User: The target is a bacterial DUF3795 domain-containing protein: MGYRFDTYCGLYCGACEVLRANREGRIAQTAKRWRMKPGDIVCHGCKSPVVSVYCRKCGIKSCAIAKRVDDCTSCGKFPCRKLSSLSNDGVSHHAVVLANLANKAVSGTRAWLRQQDRRWRCQSCGRRFSWYAKKCGSCGAAVRNAVAEDRDRKQQARGRSG

The starting design is an 88-residue minibinder: DEEEAFERLIEAVIEYLSKFSKEELEELLRELEKEAKKNKKILKLLKEVFKEVKKGDYEEVKKIFRKNPTFILYLVVKIKQFMRKKSQ

Structure prediction before any mutation:
């Protein structure tokens, strides 16, 4: 089963709860909890042929495919209005997409994916966690989720402006 | 963490800029100014950064990046695009 964890926009699918439910065999349980059809949350990653309803109509993905770029760092219009809108839409895990793309451009995709995999693992037990987890699903230790990450980033930006 | 990643990004950009010849720096600046068109904030930051790069004052360049975190994200991607184009 081939899972893809990189995207066009700078999101990291390894931290997506939908993809984690697929990898952990929890599609039926997750669909029931979310009151969704199981088929709507089957997903092998943004760049795979099998994506959930959340990614099927993504304008950034369709733009990147039409332009035949591997991600938005290869587009001459970087950062375009679509990306800027995503990064500023008030959703915490979207806030980092420009930084992710910049880091990916410097490190290369393979190294960036290793960094992301380490970032989204519990420091106490190594279990992977999703963007909005409040604690590790295995050991119960606190985890630094997307909300905390976005709060820290905003605090750092205020410190720099002073 | 994010602060460490941001500082690594600053160090990478400075390393790239310090290795360009004078001719490459001028070419890069011309391309970026043309792309920026009438975006006065981008144009101002480009002029400030490249002025300090030409002087070799990389501590001042770091200060500019720290005060303008969105700008460095833009700039590093443009530098990488420029480097790819030069290597064909």
């Amino acid at each position: 089963m081939g899972y893809r964890f990189d995207t066009y926009c700078g999101l990291y699918c390894g931290a997506c709860e939908v993809l984690r439910a697929n990898r952990e065999g929890r599609i039926a349980q997750t669909a029931k909890r979310w009151r969704m059809k199981p088929g709507d949350i089957v997903c092998h990653g943004c760049k795979s042929p099998v994506v959930s309803v959340y990614c099927r109509k993504c304008g950034i993905k369709s733009c990147a495919i039409a332009k035949r770029v591997d991600d938005c760092t290869s587009c001459g219009k970087f950062p375009c209005r679509k990306l800027s809108s995503l990064s500023n839409d008030g959703v915490s895990h979207h806030a980092v997409v420009l930084a992710n793309l910049a880091n990916k451009a410097v490190s290369g995709t393979r190294a960036w994916l290793r960094q992301q995999d380490r970032r989204w693992r519990c420091q106490s037990c190594g279990r992977r966690f999703s963007w909005y987890a409040k604690k590790c699903g295995s050991c119960g230790a606190a985890v630094r989720n997307a909300v905390a990450e976005d709060r820290d980033r905003k605090q750092q930006a205020r410190g720099r402006s002073g | 963490d994010e602060e460490e990643a941001f500082e690594r990004l600053i160090e990478a950009v400075i390393e790239y800029l310090s290795k360009f010849s004078k001719e490459e720096l001028e070419e890069l600046l011309r391309e970026l100014e043309k792309e920026a068109k009438k975006n006065k904030k981008i144009l101002k930051l480009l002029k400030e950064v490249f002025k300090e790069v030409k002087k070799g004052d990389y501590e001042e360049v770091k200060k500019i990046f720290r005060k303008n975190p969105t700008f460095i994200l833009y700039l590093v991607v443009k530098i990488k695009q420029f480097m790819r184009k030069k290597s064909q």

Where do they meet?

Expert: Binder helices 1 and 5 lie against the target's helical stretch from L98 to V106 and its T73 to P79 segment, which is mostly loop. Target R160 sits nearby. Every structure here is computed, and each verdict on binding is a prediction from a modeled interface score, not a measurement.

User: What does the binder substitution R8F do?

Expert: The mutant is inferior by the score. R8, in helix 1, has no steady target contact, while phenylalanine packs against target V106. That added contact does not explain the decline.

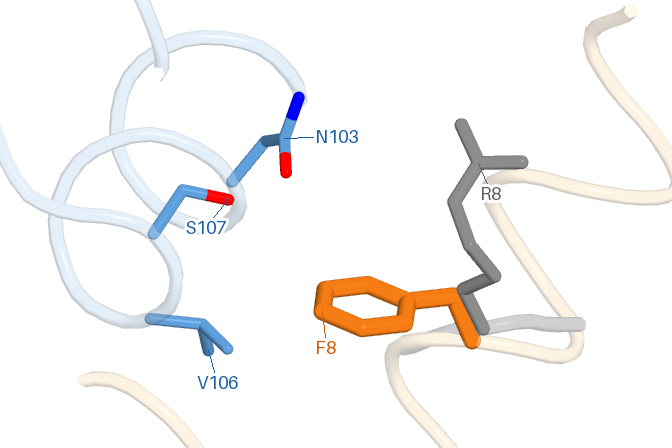
R8F near target N103, V106 and S107, with the old side chain gray, the new one orange and target residues blue. Here and below, any dashes link polar atoms that lie close in one sampled model; the text counts only contacts that most of the models share.

User: And V77Q with R84M?

Expert: This mutant is far less likely to bind, by the model, and cannot be placed reliably. In helix 5, V77 nestles against target T73, F78 and A102, whereas R84 only grazes target T73 and S74. Putting a polar amide in valine's largely hydrophobic niche is the likelier problem, though neither substitution is tested alone.

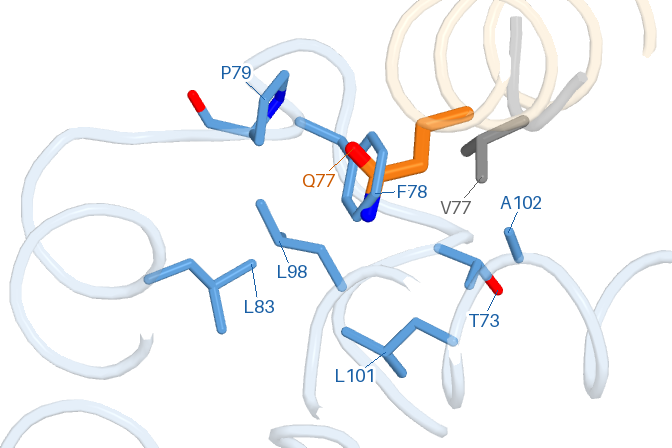
V77Q, laid onto the earlier design's pose, near target T73, F78 and A102.

User: What about A5H?

Expert: The score is about level. Alanine brushes target N103, and histidine reaches target Q115 too, but both contacts are faint.

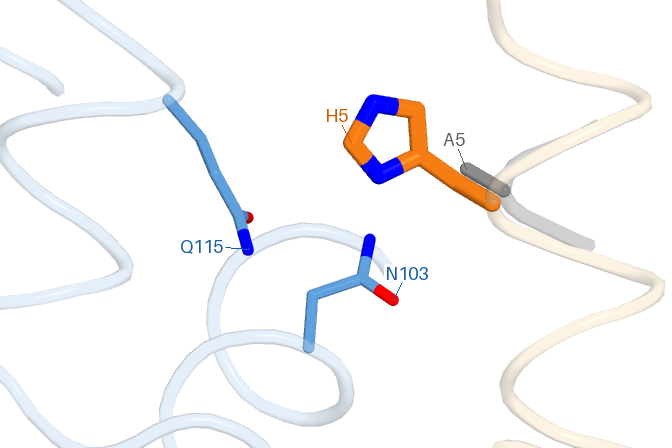
A5H beside target N103 and Q115.

User: How do E11D and K80R fare together?

Expert: They make a mutant that is inferior by the score. Binder position 11 has no stable target contact either way. R80 keeps lysine's packing on target A105 and adds a hydrogen bond to its backbone, so the contacts leave the drop unexplained.

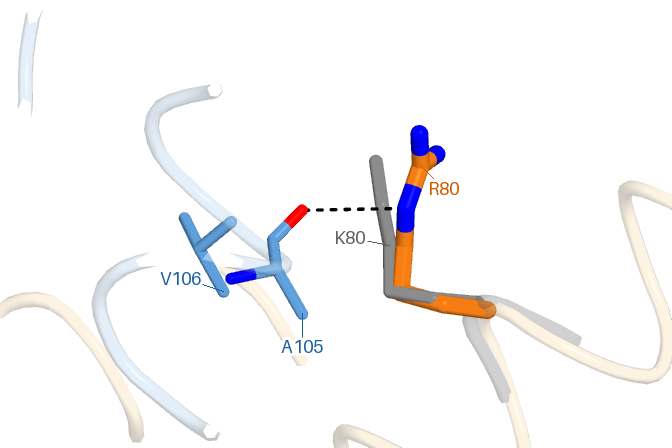
K80R beside target A105 and V106.

User: Y16M with Q81S?

Expert: By the model, binding is far less likely. Binder Q81 hydrogen-bonds to the backbone of target T73 and C75, which serine seems too short to reach. M16 loses tyrosine's light touch on target V106. Binder L9 and A12 also lose their packing, although V76 gains contact with target V106. Either substitution could contribute.

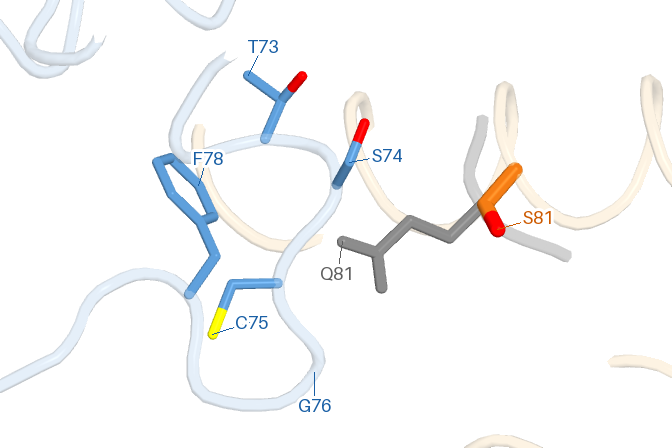
Q81S near target T73, C75 and G76.

User: What happens with A5L?

Expert: The mutant is superior by the score and becomes the parent sequence, the baseline for comparison. Leucine packs against target N103, which alanine hardly reaches, and binder E3 gains a salt bridge to target R160. Since histidine changes little here, a nonpolar side chain of suitable shape probably matters more than size alone.

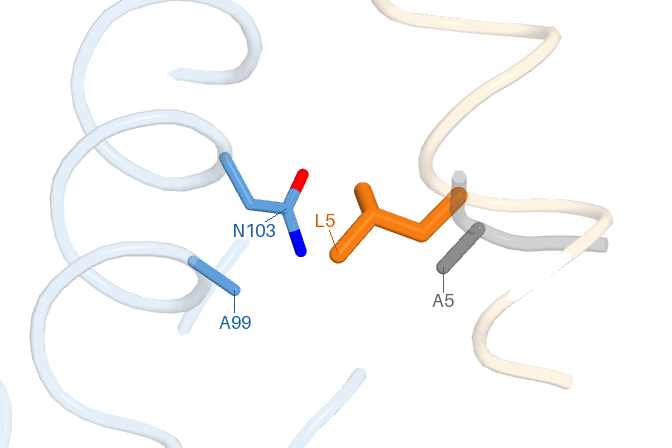
A5L beside target A99 and N103.

User: And L73R?

Expert: It is far inferior by the score, with no dependable docked position. Binder L73 rests on target L98, A99 and A102, a nonpolar patch that presumably cannot accommodate a long, charged side chain.

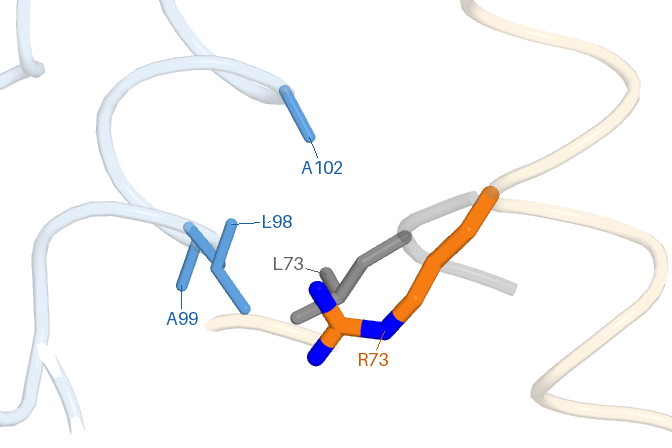
L73R near target L98, A99 and A102.

User: What about A12T plus E35Q?

Expert: By the model, this mutant is about as likely to bind as the parent sequence. Threonine packs on target V106 as alanine does, and position 35, in binder helix 2, skims target G76 either way. The E3 salt bridge and a hydrogen bond from binder R84 to the target T73 backbone disappear at little apparent cost.

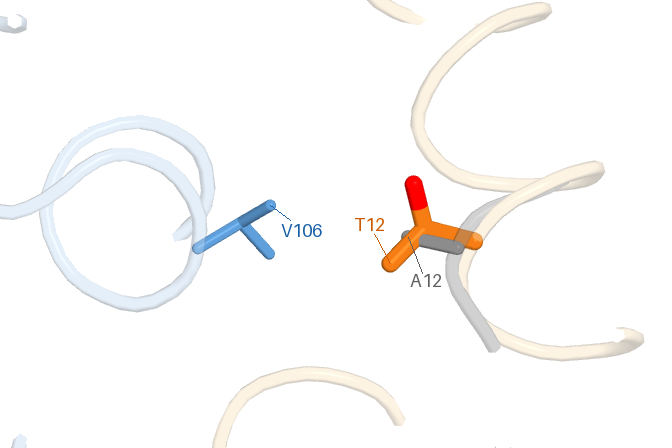
A12T beside target V106.

User: How does L73I compare?

Expert: It is roughly even by the score. Isoleucine keeps the packing on target L98, A99 and A102 and adds F78, while binder L9 loses target V106. Staying aliphatic appears to preserve the fit.

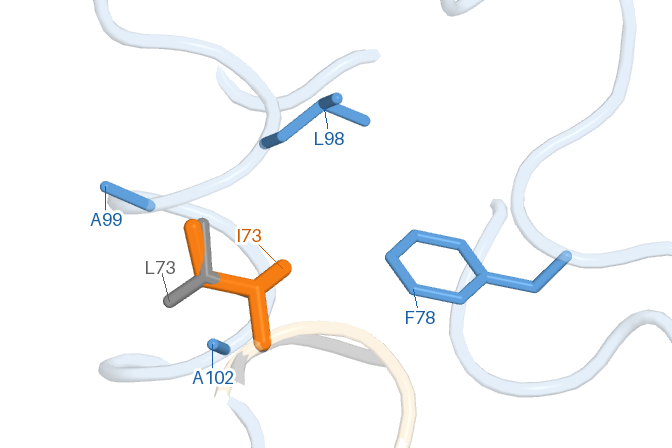
L73I among target F78, L98, A99 and A102.

User: And F6Q?

Expert: The modeled likelihood of binding hardly moves. A hydrogen bond to target R160 replaces the ring's packing on it. Binder R8 gains a hydrogen bond to target N103 and binder Y74 packs on target P79, but the E3 salt bridge goes. Position 6 evidently need not be aromatic.

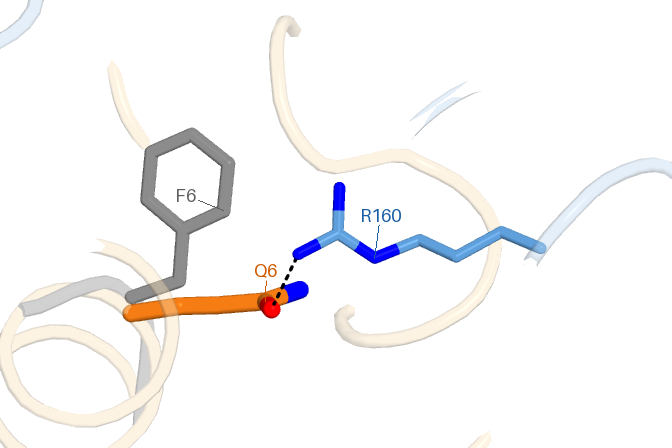
F6Q beside target R160.

User: What does L9Q do?

Expert: The model makes this mutant far less likely to bind. Leucine covers target A102 and V106. Glutamine instead hydrogen-bonds to target N103, and the E3 salt bridge is lost. A polar bond seems a poor exchange for that hydrophobic cover.

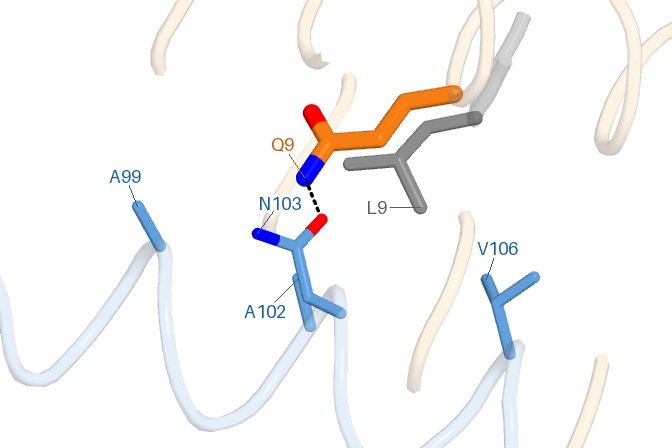
L9Q near target A102, N103 and V106.

User: And A12M?

Expert: It comes out inferior by the score. Methionine still packs on target V106, and binder Y74 and K80 pick up target P79 and V106, respectively. However, binder L9 loses target A102. Where threonine fits, the longer methionine may crowd the interface.

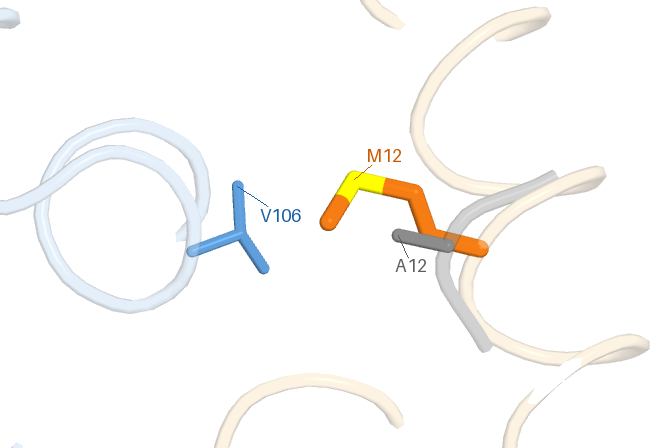
A12M against target V106.

User: What about Y16L?

Expert: Binding is less likely, by the model. Tyrosine's slight contact with target V106 vanishes, and binder L5, L9 and A12 lose packing on target N103, A102 and V106, respectively. The mutant containing Y16M shows similar losses, suggesting that tyrosine helps seat helix 1.

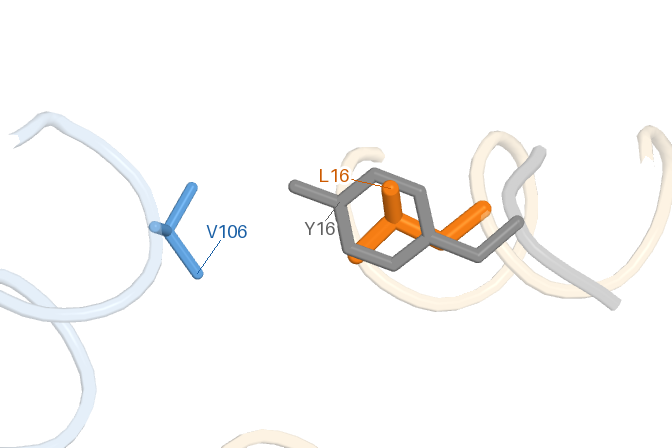
Y16L near target V106.

User: L73I together with Q81N?

Expert: By the score, the pair is inferior. I73 packs as it does alone. N81 keeps the hydrogen bond to the target T73 backbone but misses C75, and binder R84 loses its bond to target T73. Because L73I alone is neutral, the shorter amide is the probable cause.

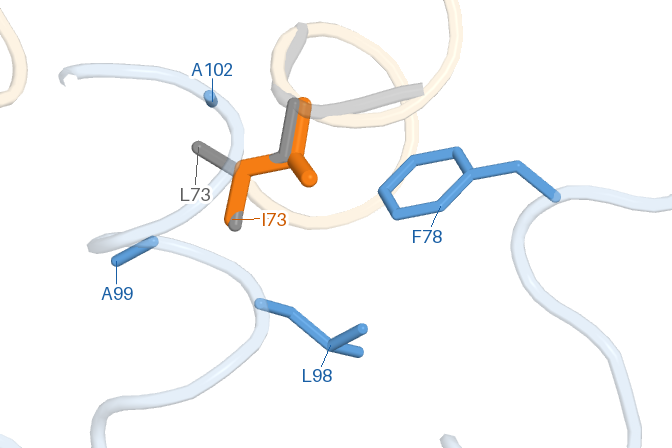
L73I beside target F78, L98, A99 and A102.

User: How about L5I and R8H?

Expert: This mutant is less likely to bind, by the model. I5 still packs on target N103. Binder position 8 stays peripheral, brushing target N103 and V106 instead of N103 and Q115, and the E3 salt bridge is lost. These small shifts do not single out either substitution.

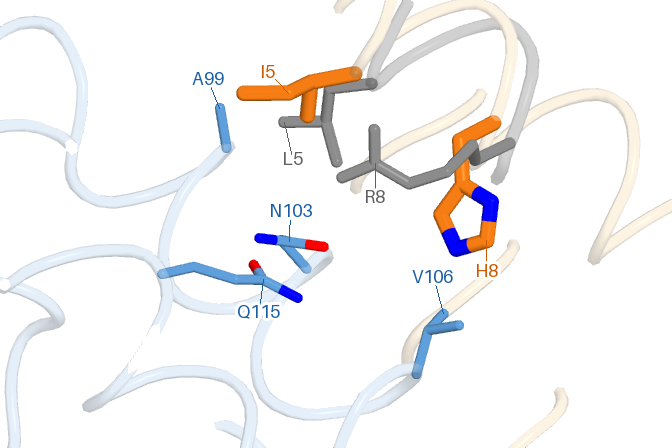
L5I and R8H near target A99, N103, V106 and Q115.

User: And E2D with K78S?

Expert: The result is far inferior by the score. D2 keeps the salt bridge to target R153 but loses glutamate's packing on it. S78 gives up lysine's hydrogen bonds to the backbone of target G76 and F78. Both side chains are shorter, so lost reach may matter at either site.

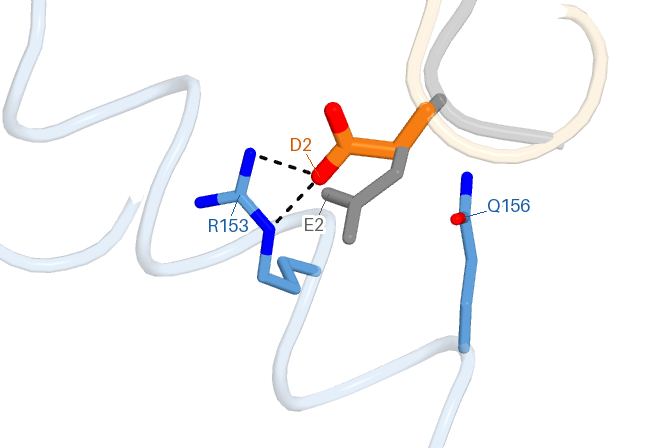
E2D near target R153 and Q156.

User: What about F6I with Y74V?

Expert: The mutant is more likely to bind, by the model, and becomes the parent sequence. V74 packs on target P79, whereas tyrosine only grazes target F78 and P79. I6 has less contact with target R160 than phenylalanine, and the E3 salt bridge goes. Compact valine may suit the proline ring, but the credit cannot be divided between the substitutions.

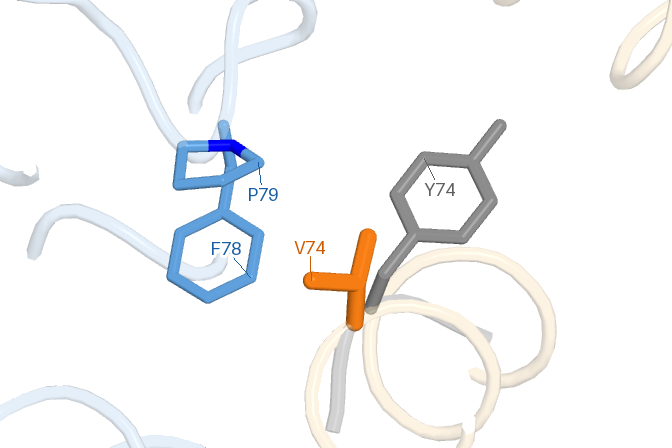
Y74V beside target F78 and P79.

User: Which design is best overall?

Expert: The one carrying A5L, F6I and Y74V: DEEELIERLIEAVIEYLSKFSKEELEELLRELEKEAKKNKKILKLLKEVFKEVKKGDYEEVKKIFRKNPTFILVLVVKIKQFMRKKSQ

It is far superior to the start by the score, and its interface is confidently predicted.

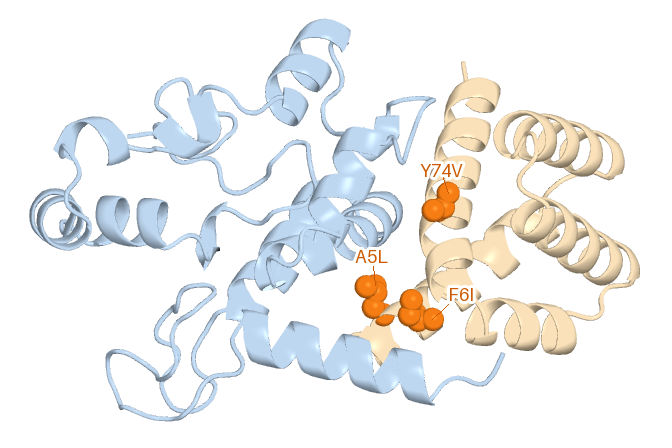
The final complex, with the target pale blue, the binder pale orange and side chains that differ from the start as orange spheres.

User: So what does this target want from a binder?

Expert: The predictions favor a hydrophobic center. Binder L9, L73, V76 and V77 gather around target A102, with L9 and V76 also covering target V106. Position 73 accepts leucine or isoleucine. Around that center, the predictions favor leucine at 5 against target N103, a small residue at 12, and tyrosine at 16, apparently as support. V74 against target P79 is favored in combination with I6.

At the target's loop, they favor long polar side chains that reach its backbone: binder K78 for target G76 and F78, and binder Q81 for target T73 and C75. Binder E2 pairs with target R153, and binder K80 rests on target A105.

The predictions argue against polar or charged residues at binder positions 9 and 73, and probably 77, against a long side chain at 12, and, more tentatively, against shortening K78 or Q81. An extra contact at the edge does not by itself improve predicted binding.